Student: A tyrosine on one target helix meets both helices of this minibinder. The target is an ArnR1-like winged helix-turn-helix domain-containing protein from Candidatus Bathyarchaeota.

Target: MGKHRSRLKILANILSVVSANDGAKKTQIMYQAYLSYKLLVQYLKDVTEAGLVTCGSENCYKLTTKGKAFLVKFSEYNKSYAGVNKQLNYVEEQRMMLEKMCPTTEITNVEPAALERNINRRTE

Starting binder: SDEGLSPEQRAAKRARMKAVKAVYYPIMDRLIEKIESSSSGADEDRLEEELQATLAQANAEVDPIRAQ

Here is the predicted structure of the unmutated complex.
């Protein structure tokens, strides 16, 4: 889940750079999207093969209609993701409050804290 | 961030960032051209490192401006 979301953010960022410049060269995309050259080449391949951009004369990348639609859909996805995260944070706060109300008074050899290794994070 | 900036301040901020990019874009363009025309893996690796260093330098100059 996190790996796929990270990739989608990178793709959307690349397309946003292309959109904002009304076409963009590799240098502009690499610089503004903060990508290494190897990652740039791989992502440009992915978006070109998916039909999200075209590379016209002078090696300038431009959005297709499909690329513009991807950005709209990503914006909707990103807003929904933020909303879900906000609710998860609220639930995590409720869990932490309940745990404080009934703290573990004794630690056993199979205590979840020893198995969890990250008791101070409260990531569930 | 641009929040709280006047239109004139935002334009000045963009102009400063553009000026930095104008120094670095031609350098990076030449490096990419060399990488793509290279037939040696050792030369490609060296050029990619130089490109990454150039990108890092550009970001080091632009990032403080962007954060204002």
């Amino acid at each position: 889940m996190g790996k796929h979301r990270s990739r989608l953010k990178i793709l959307a960022n690349i397309l946003s750079v292309v959109s904002a410049n009304d076409g963009a060269k590799k240098t502009q995309i690499m610089y503004q999207a903060y990508l290494s050259y190897k990652l740039l080449v791989q992502y440009l391949k992915d978006v070109t093969e998916a039909g999200l951009v075209t590379c016209g004369s002078e090696n300038c990348y431009k959005l297709t209609t499909k690329g513009k639609a991807f950005l709209v859909k990503f914006s909707e996805y990103n807003k929904s993701y933020a909303g879900v995260n906000k609710q998860l944070n609220y639930v995590e706060e409720q869990r932490m409050m309940l745990e404080k109300m009934c703290p573990t008074t004794e630690i056993t050899n199979v205590e979840p804290a020893a198995l969890e290794r990250n008791i101070n994070r409260r990531t569930e | 961030s641009d929040e709280g900036l006047s239109p004139e301040q935002r334009a000045a901020k963009r102009a400063r960032m553009k000026a930095v990019k104008a120094v670095y874009y031609p350098i990076m363009d030449r490096l990419i051209e060399k990488i793509e025309s290279s037939s040696s893996g050792a030369d490609e690796d060296r050029l990619e490192e130089e490109l990454q260093a150039t990108l890092a330098q550009a970001n080091a100059e632009v990032d403080p401006i962007r954060a204002q």

Tutor: That is target Y31, near M30, Y34 and Y37. All structures and outcomes here are computed predictions, untested by experiment. Each step changes the best design so far and is compared with it.

Student: Take I32G+E36D+A58R. Binder I32 touches target K26, T27 and Y37; E36 pairs with K26 and hydrogen-bonds to Y37; A58 meets Y31.

Tutor: This is predicted to be deleterious, so the starting design stays. No reliable pose emerges. Glycine removes a hydrophobic side chain, aspartate shortens the acid's reach and arginine adds bulk; any could contribute.

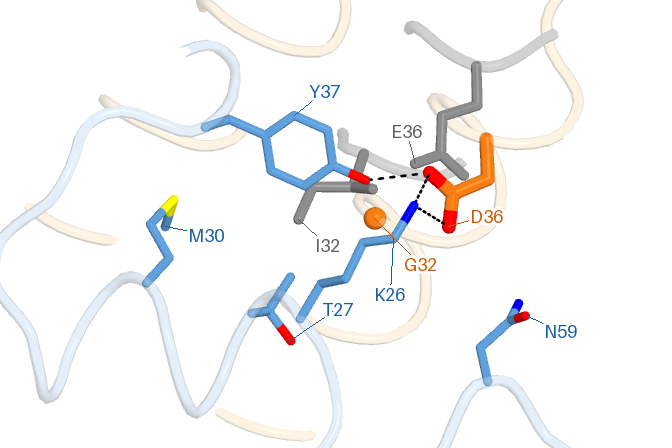
E36D and I32G near target K26, T27 and Y37, with old side chains gray, new ones orange and target residues blue. In every panel, a dashed line is a polar contact in that particular model; a bond that most other predictions lack is treated as absent in the text.

Student: What about A58S+N59H, where binder A58 touches target Y31 and binder N59 touches Y34?

Tutor: The pair is predicted to be strongly beneficial and becomes the best design so far. S58 only grazes Y31, but H59 contacts both tyrosines and hydrogen-bonds to Y31's backbone. That ring and bond may explain the gain.

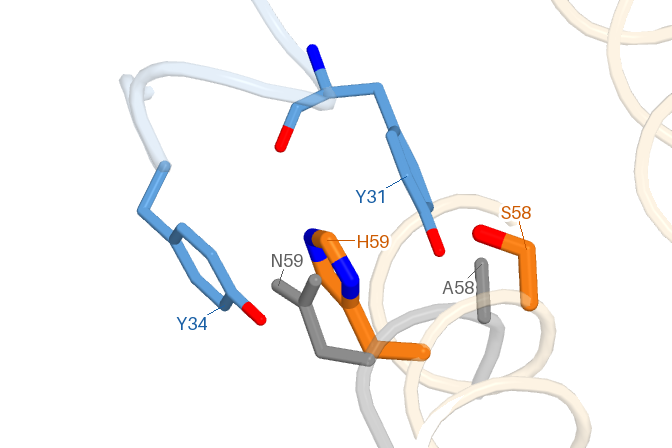
N59H and A58S beside target Y31 and Y34.

Student: And K21R+H59N? Binder K21, on the first helix, rests against target Y31, while H59 spans Y31 and Y34.

Tutor: Predicted to be strongly deleterious, it is dropped. Without a dependable pose, losing the histidine's contacts is only a suspected cause.

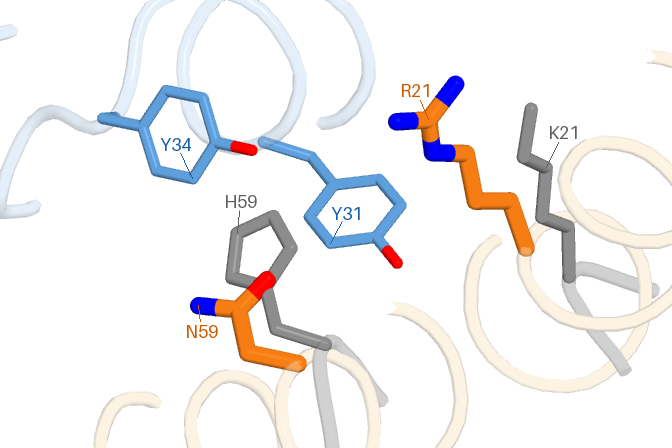
H59N and K21R beside target Y31 and Y34.

Student: Suppose K21R+S58A, with both old residues beside target Y31.

Tutor: That is predicted to be beneficial, and both replacements carry forward. R21 and A58 each lie against Y31; alanine may suit the ring better than polar serine. Arginine is evidently tolerated here, which casts more suspicion on H59N.

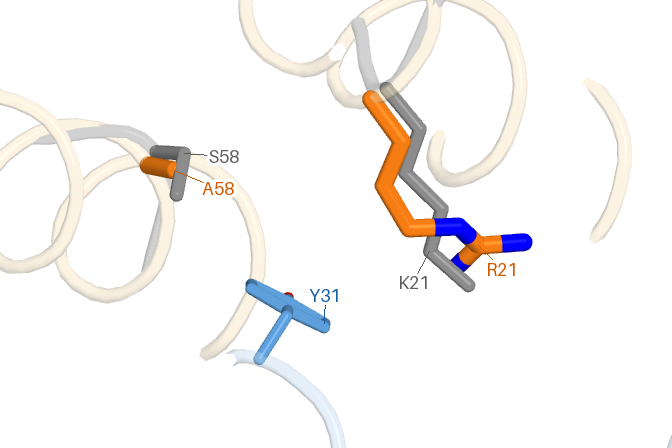
K21R and S58A beside target Y31.

Student: How does M17L+D45E+Q52D fare? Binder M17 and D45 lack steady target contacts; Q52 touches target S36 and hydrogen-bonds to Y37's backbone.

Tutor: It is predicted to be beneficial, giving a new best design so far. D52 keeps those contacts, L17 brushes Y31, and E45 stays uninvolved. Aspartate could accept the backbone hydrogen bond more firmly, but no replacement is isolated.

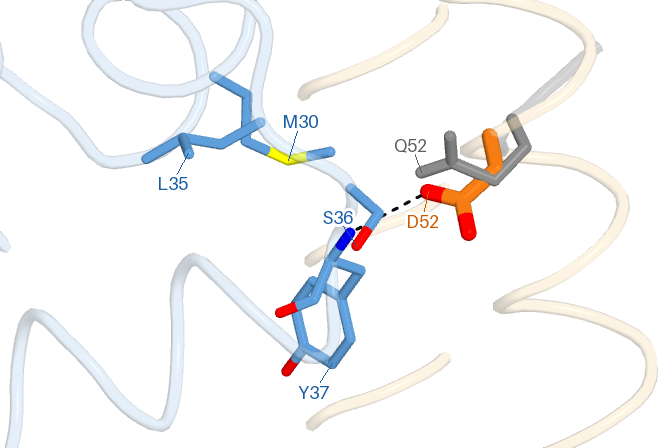
Q52D beside target S36 and Y37.

Student: Consider Y25F+D52Q+H59N. Binder Y25 touches target T27, Q28 and Y31 and hydrogen-bonds to Q32. D52 and H59 bond to the backbones of Y37 and Y31.

Tutor: The prediction is strongly deleterious, so none is kept. All those hydrogen bonds vanish while much of the packing survives, suggesting that packing alone is insufficient.

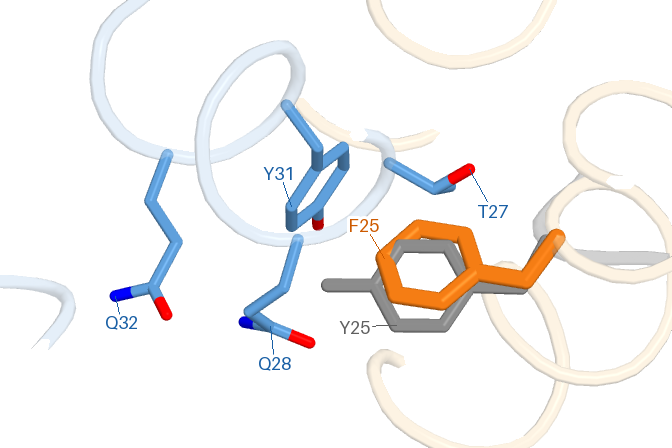
Y25F among target T27, Q28, Y31 and Q32.

Student: Next is E36Q+L55K. Binder E36 forms a salt bridge with target K26, and L55 sits against M30 and Y31.

Tutor: This too is predicted to be strongly deleterious and is discarded. Q36 loses the salt bridge. K55 keeps leucine's partners and bonds to target L35's backbone, but a charge probably fits poorly in this hydrophobic patch.

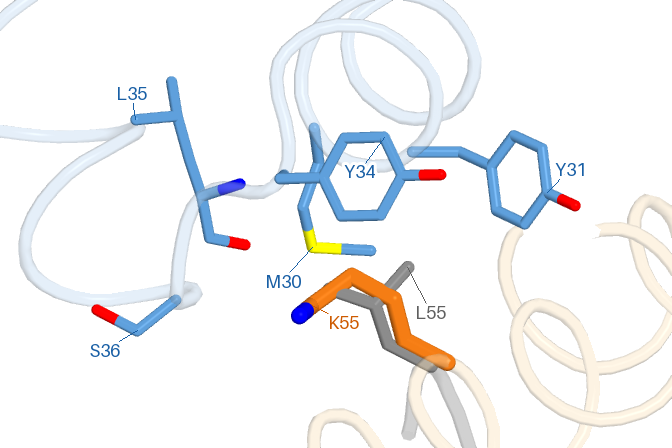
L55K near target M30, Y31 and L35.

Student: What of R21L+H59Y? Binder R21 touches target Y31; H59 bonds to its backbone and touches Y34.

Tutor: We set it aside, as it is predicted to be deleterious. L21 still meets Y31, and Y59 bonds to the backbones of target M30 and Y31. However, binder Y25 and D63 lose hydrogen bonds to Q32 and Y34, perhaps because the larger ring shifts the fit.

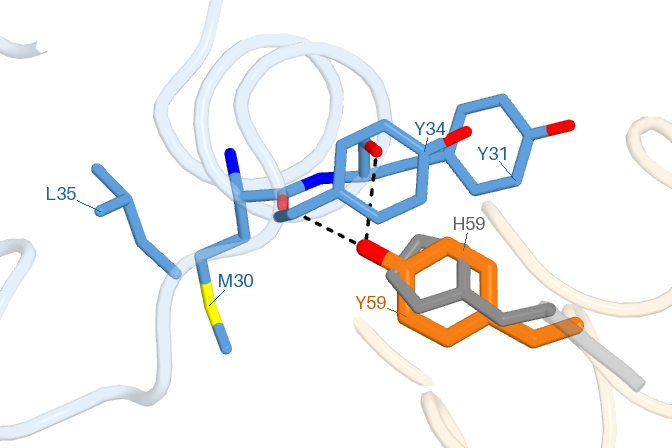
H59Y near target M30, Y31 and Y34.

Student: And I35Y+L51F? Both old residues touch target Y37, and L51 also reaches M30.

Tutor: A strongly deleterious effect is predicted, so both originals stay. The rings keep those partners, but binder D52 loses its bond to Y37's backbone. Extra bulk may push the second helix away.

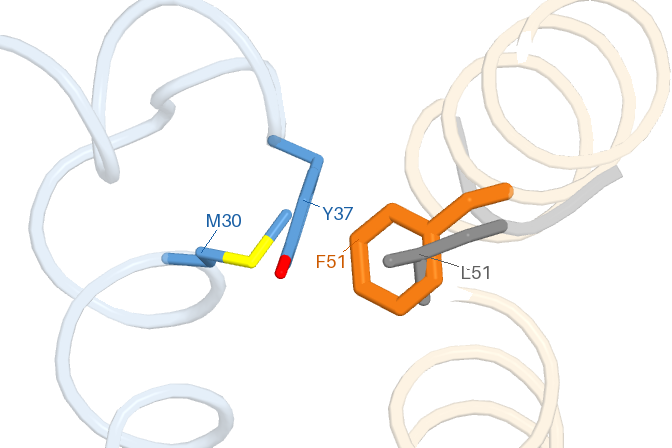
L51F beside target M30 and Y37.

Student: Take E48W+R66V. Binder E48 lies against target Y37, while R66 touches and hydrogen-bonds to Y34.

Tutor: It is predicted to be strongly deleterious and goes no further. W48 reaches Y37 and K38, but V66 has no lasting target contact. Losing the hold on Y34, or an acid near target K38, could be responsible.

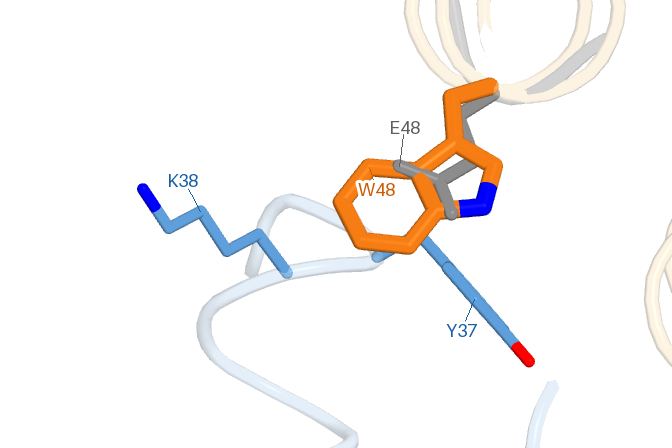
E48W beside target Y37 and K38.

Student: What happens with R21Y+L51T? Binder R21 meets target Y31, and L51 spans M30 and Y37.

Tutor: The pair is dropped, being predicted to be strongly deleterious. Y21 retains Y31, but T51 loses Y37. Small, polar threonine probably underfills leucine's space, though R21Y may contribute.

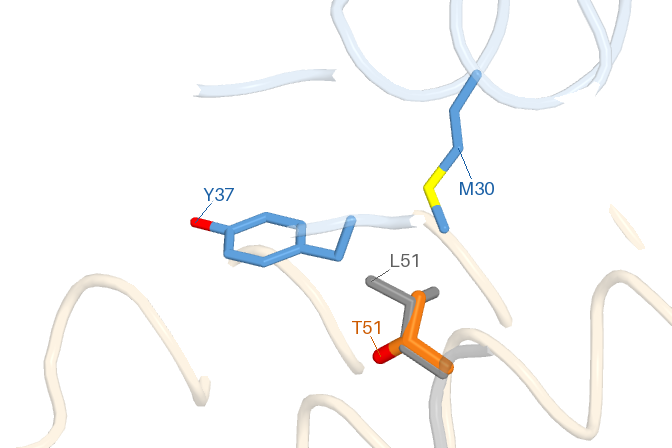
L51T beside target M30 and Y37.

Student: Then D29L+D63P? Binder D29 hydrogen-bonds to target T27, and D63 to Y34.

Tutor: These are predicted to be deleterious together, leaving the best design so far unchanged. Neither new side chain can make those bonds, and both only skim the target. Proline may also distort the second helix.

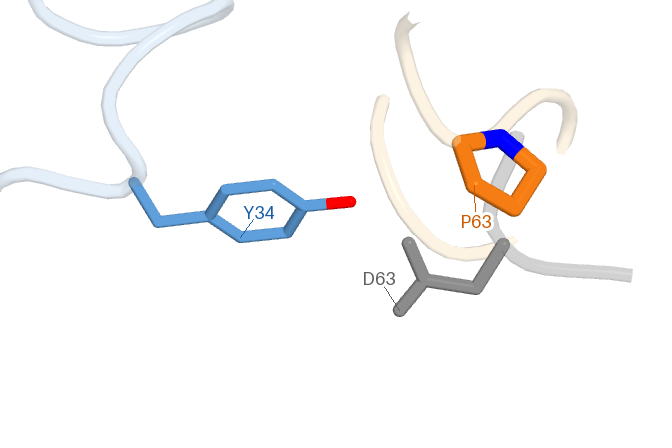
D63P beside target Y34.

Student: How about M28Y+A58V? Binder M28 touches target T27 and M30, and A58 touches Y31.

Tutor: Strongly deleterious is the prediction, and neither is retained. No trustworthy pose results, so crowding by the larger side chains is just a guess.

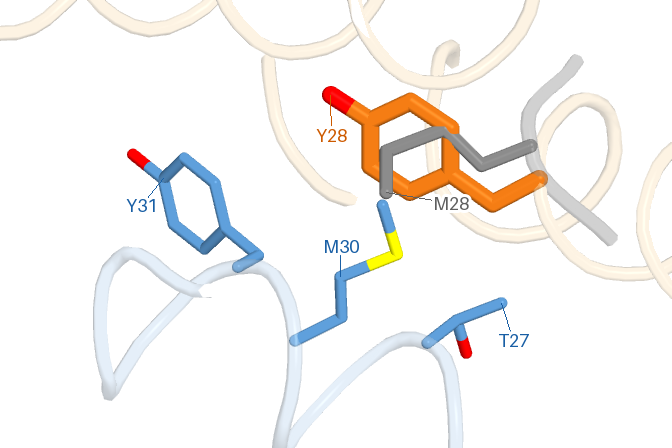
M28Y near target T27, M30 and Y31.

Student: Suppose D52S+L55Y. Binder D52 holds target S36 and Y37's backbone; L55 contacts M30 and Y31.

Tutor: That is predicted to be strongly deleterious, so it is discarded. Y55 adds target Y34 and a bond to L35's backbone, but S52 loses steady contact. Serine may be too short, or tyrosine too bulky.

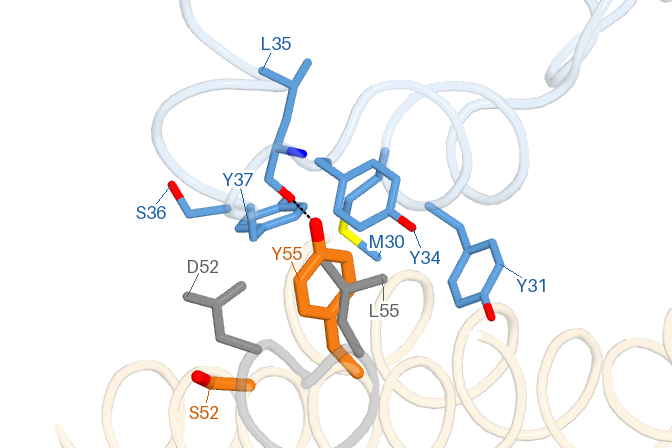
L55Y and D52S near target M30, Y31, Y34, L35, S36 and Y37.

Student: And Y25K+D52N? Binder Y25 covers target T27, Q28, Y31 and Q32, while D52 meets S36 and Y37.

Tutor: Both are left behind, with a strongly deleterious outcome predicted. N52 preserves aspartate's contacts, whereas K25 keeps none steadily. The missing ring is the likelier cause, although the lost negative charge could matter.

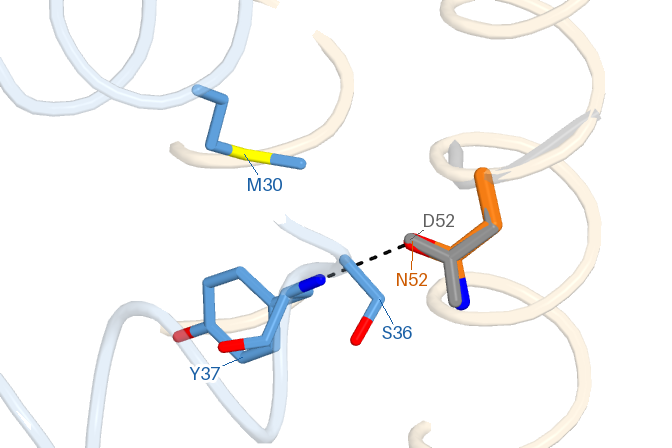
D52N near target S36 and Y37.

Student: What about D29N+L55M? Binder D29 bonds to target T27, and L55 rests on M30 and Y31.

Tutor: Though conservative, it is predicted to be strongly deleterious and is not kept. N29 retains the bond, and M55 adds target L35. Binder Y25 and M28 lose touch with T27, and M28 with M30, but the contacts hardly explain so large a drop.

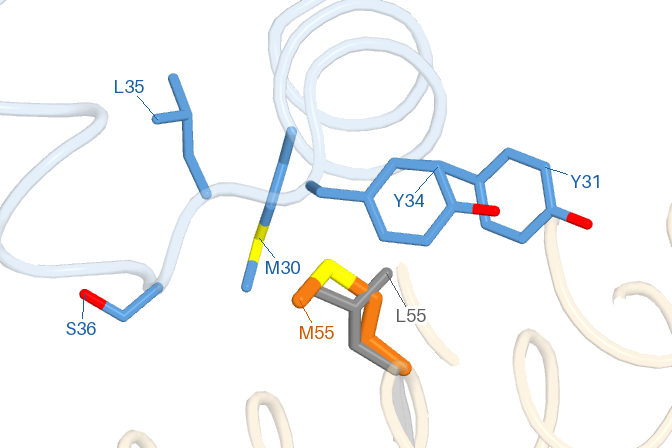
L55M near target M30, Y31 and L35.

Student: Which design is best overall?

Tutor: The one carrying M17L+K21R+D45E+Q52D+N59H, predicted to be far better than the start, with a confidently modelled interface.

Its sequence: SDEGLSPEQRAAKRARLKAVRAVYYPIMDRLIEKIESSSSGADEERLEEELDATLAQAHAEVDPIRAQ

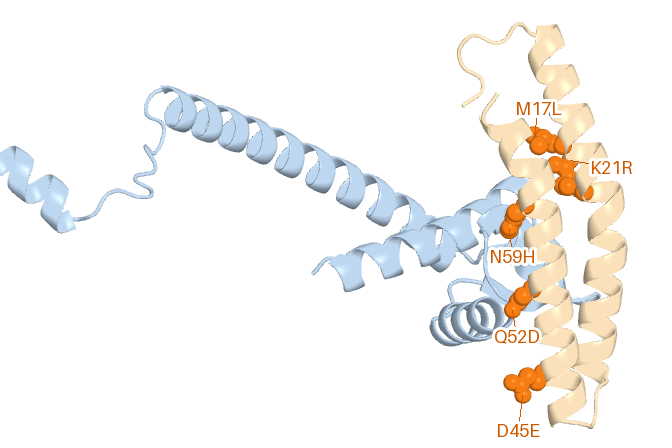
The final complex, with the target pale blue, the binder pale orange and side chains differing from the start as orange spheres.

Student: What does this target want from a binder?

Tutor: The predictions favor surrounding target Y31 with binder R21, aromatic Y25, L55 and small A58, while H59 bonds to its backbone. Medium-sized hydrophobic side chains at binder 28, 32, 35 and 51 cover target T27, M30 and Y37.

Around that core, they favor specific polar pairings, binder first: Y25 with Q32, D29 with T27, E36 with K26, D52 with Y37's backbone, and D63 and R66 with Y34.

They disfavor new aromatic bulk in the core, shrinking positions 32 or 51, a charge at 55, and giving up those polar pairings, even for extra contacts elsewhere. Because replacements come in groups, each single-position preference remains an inference.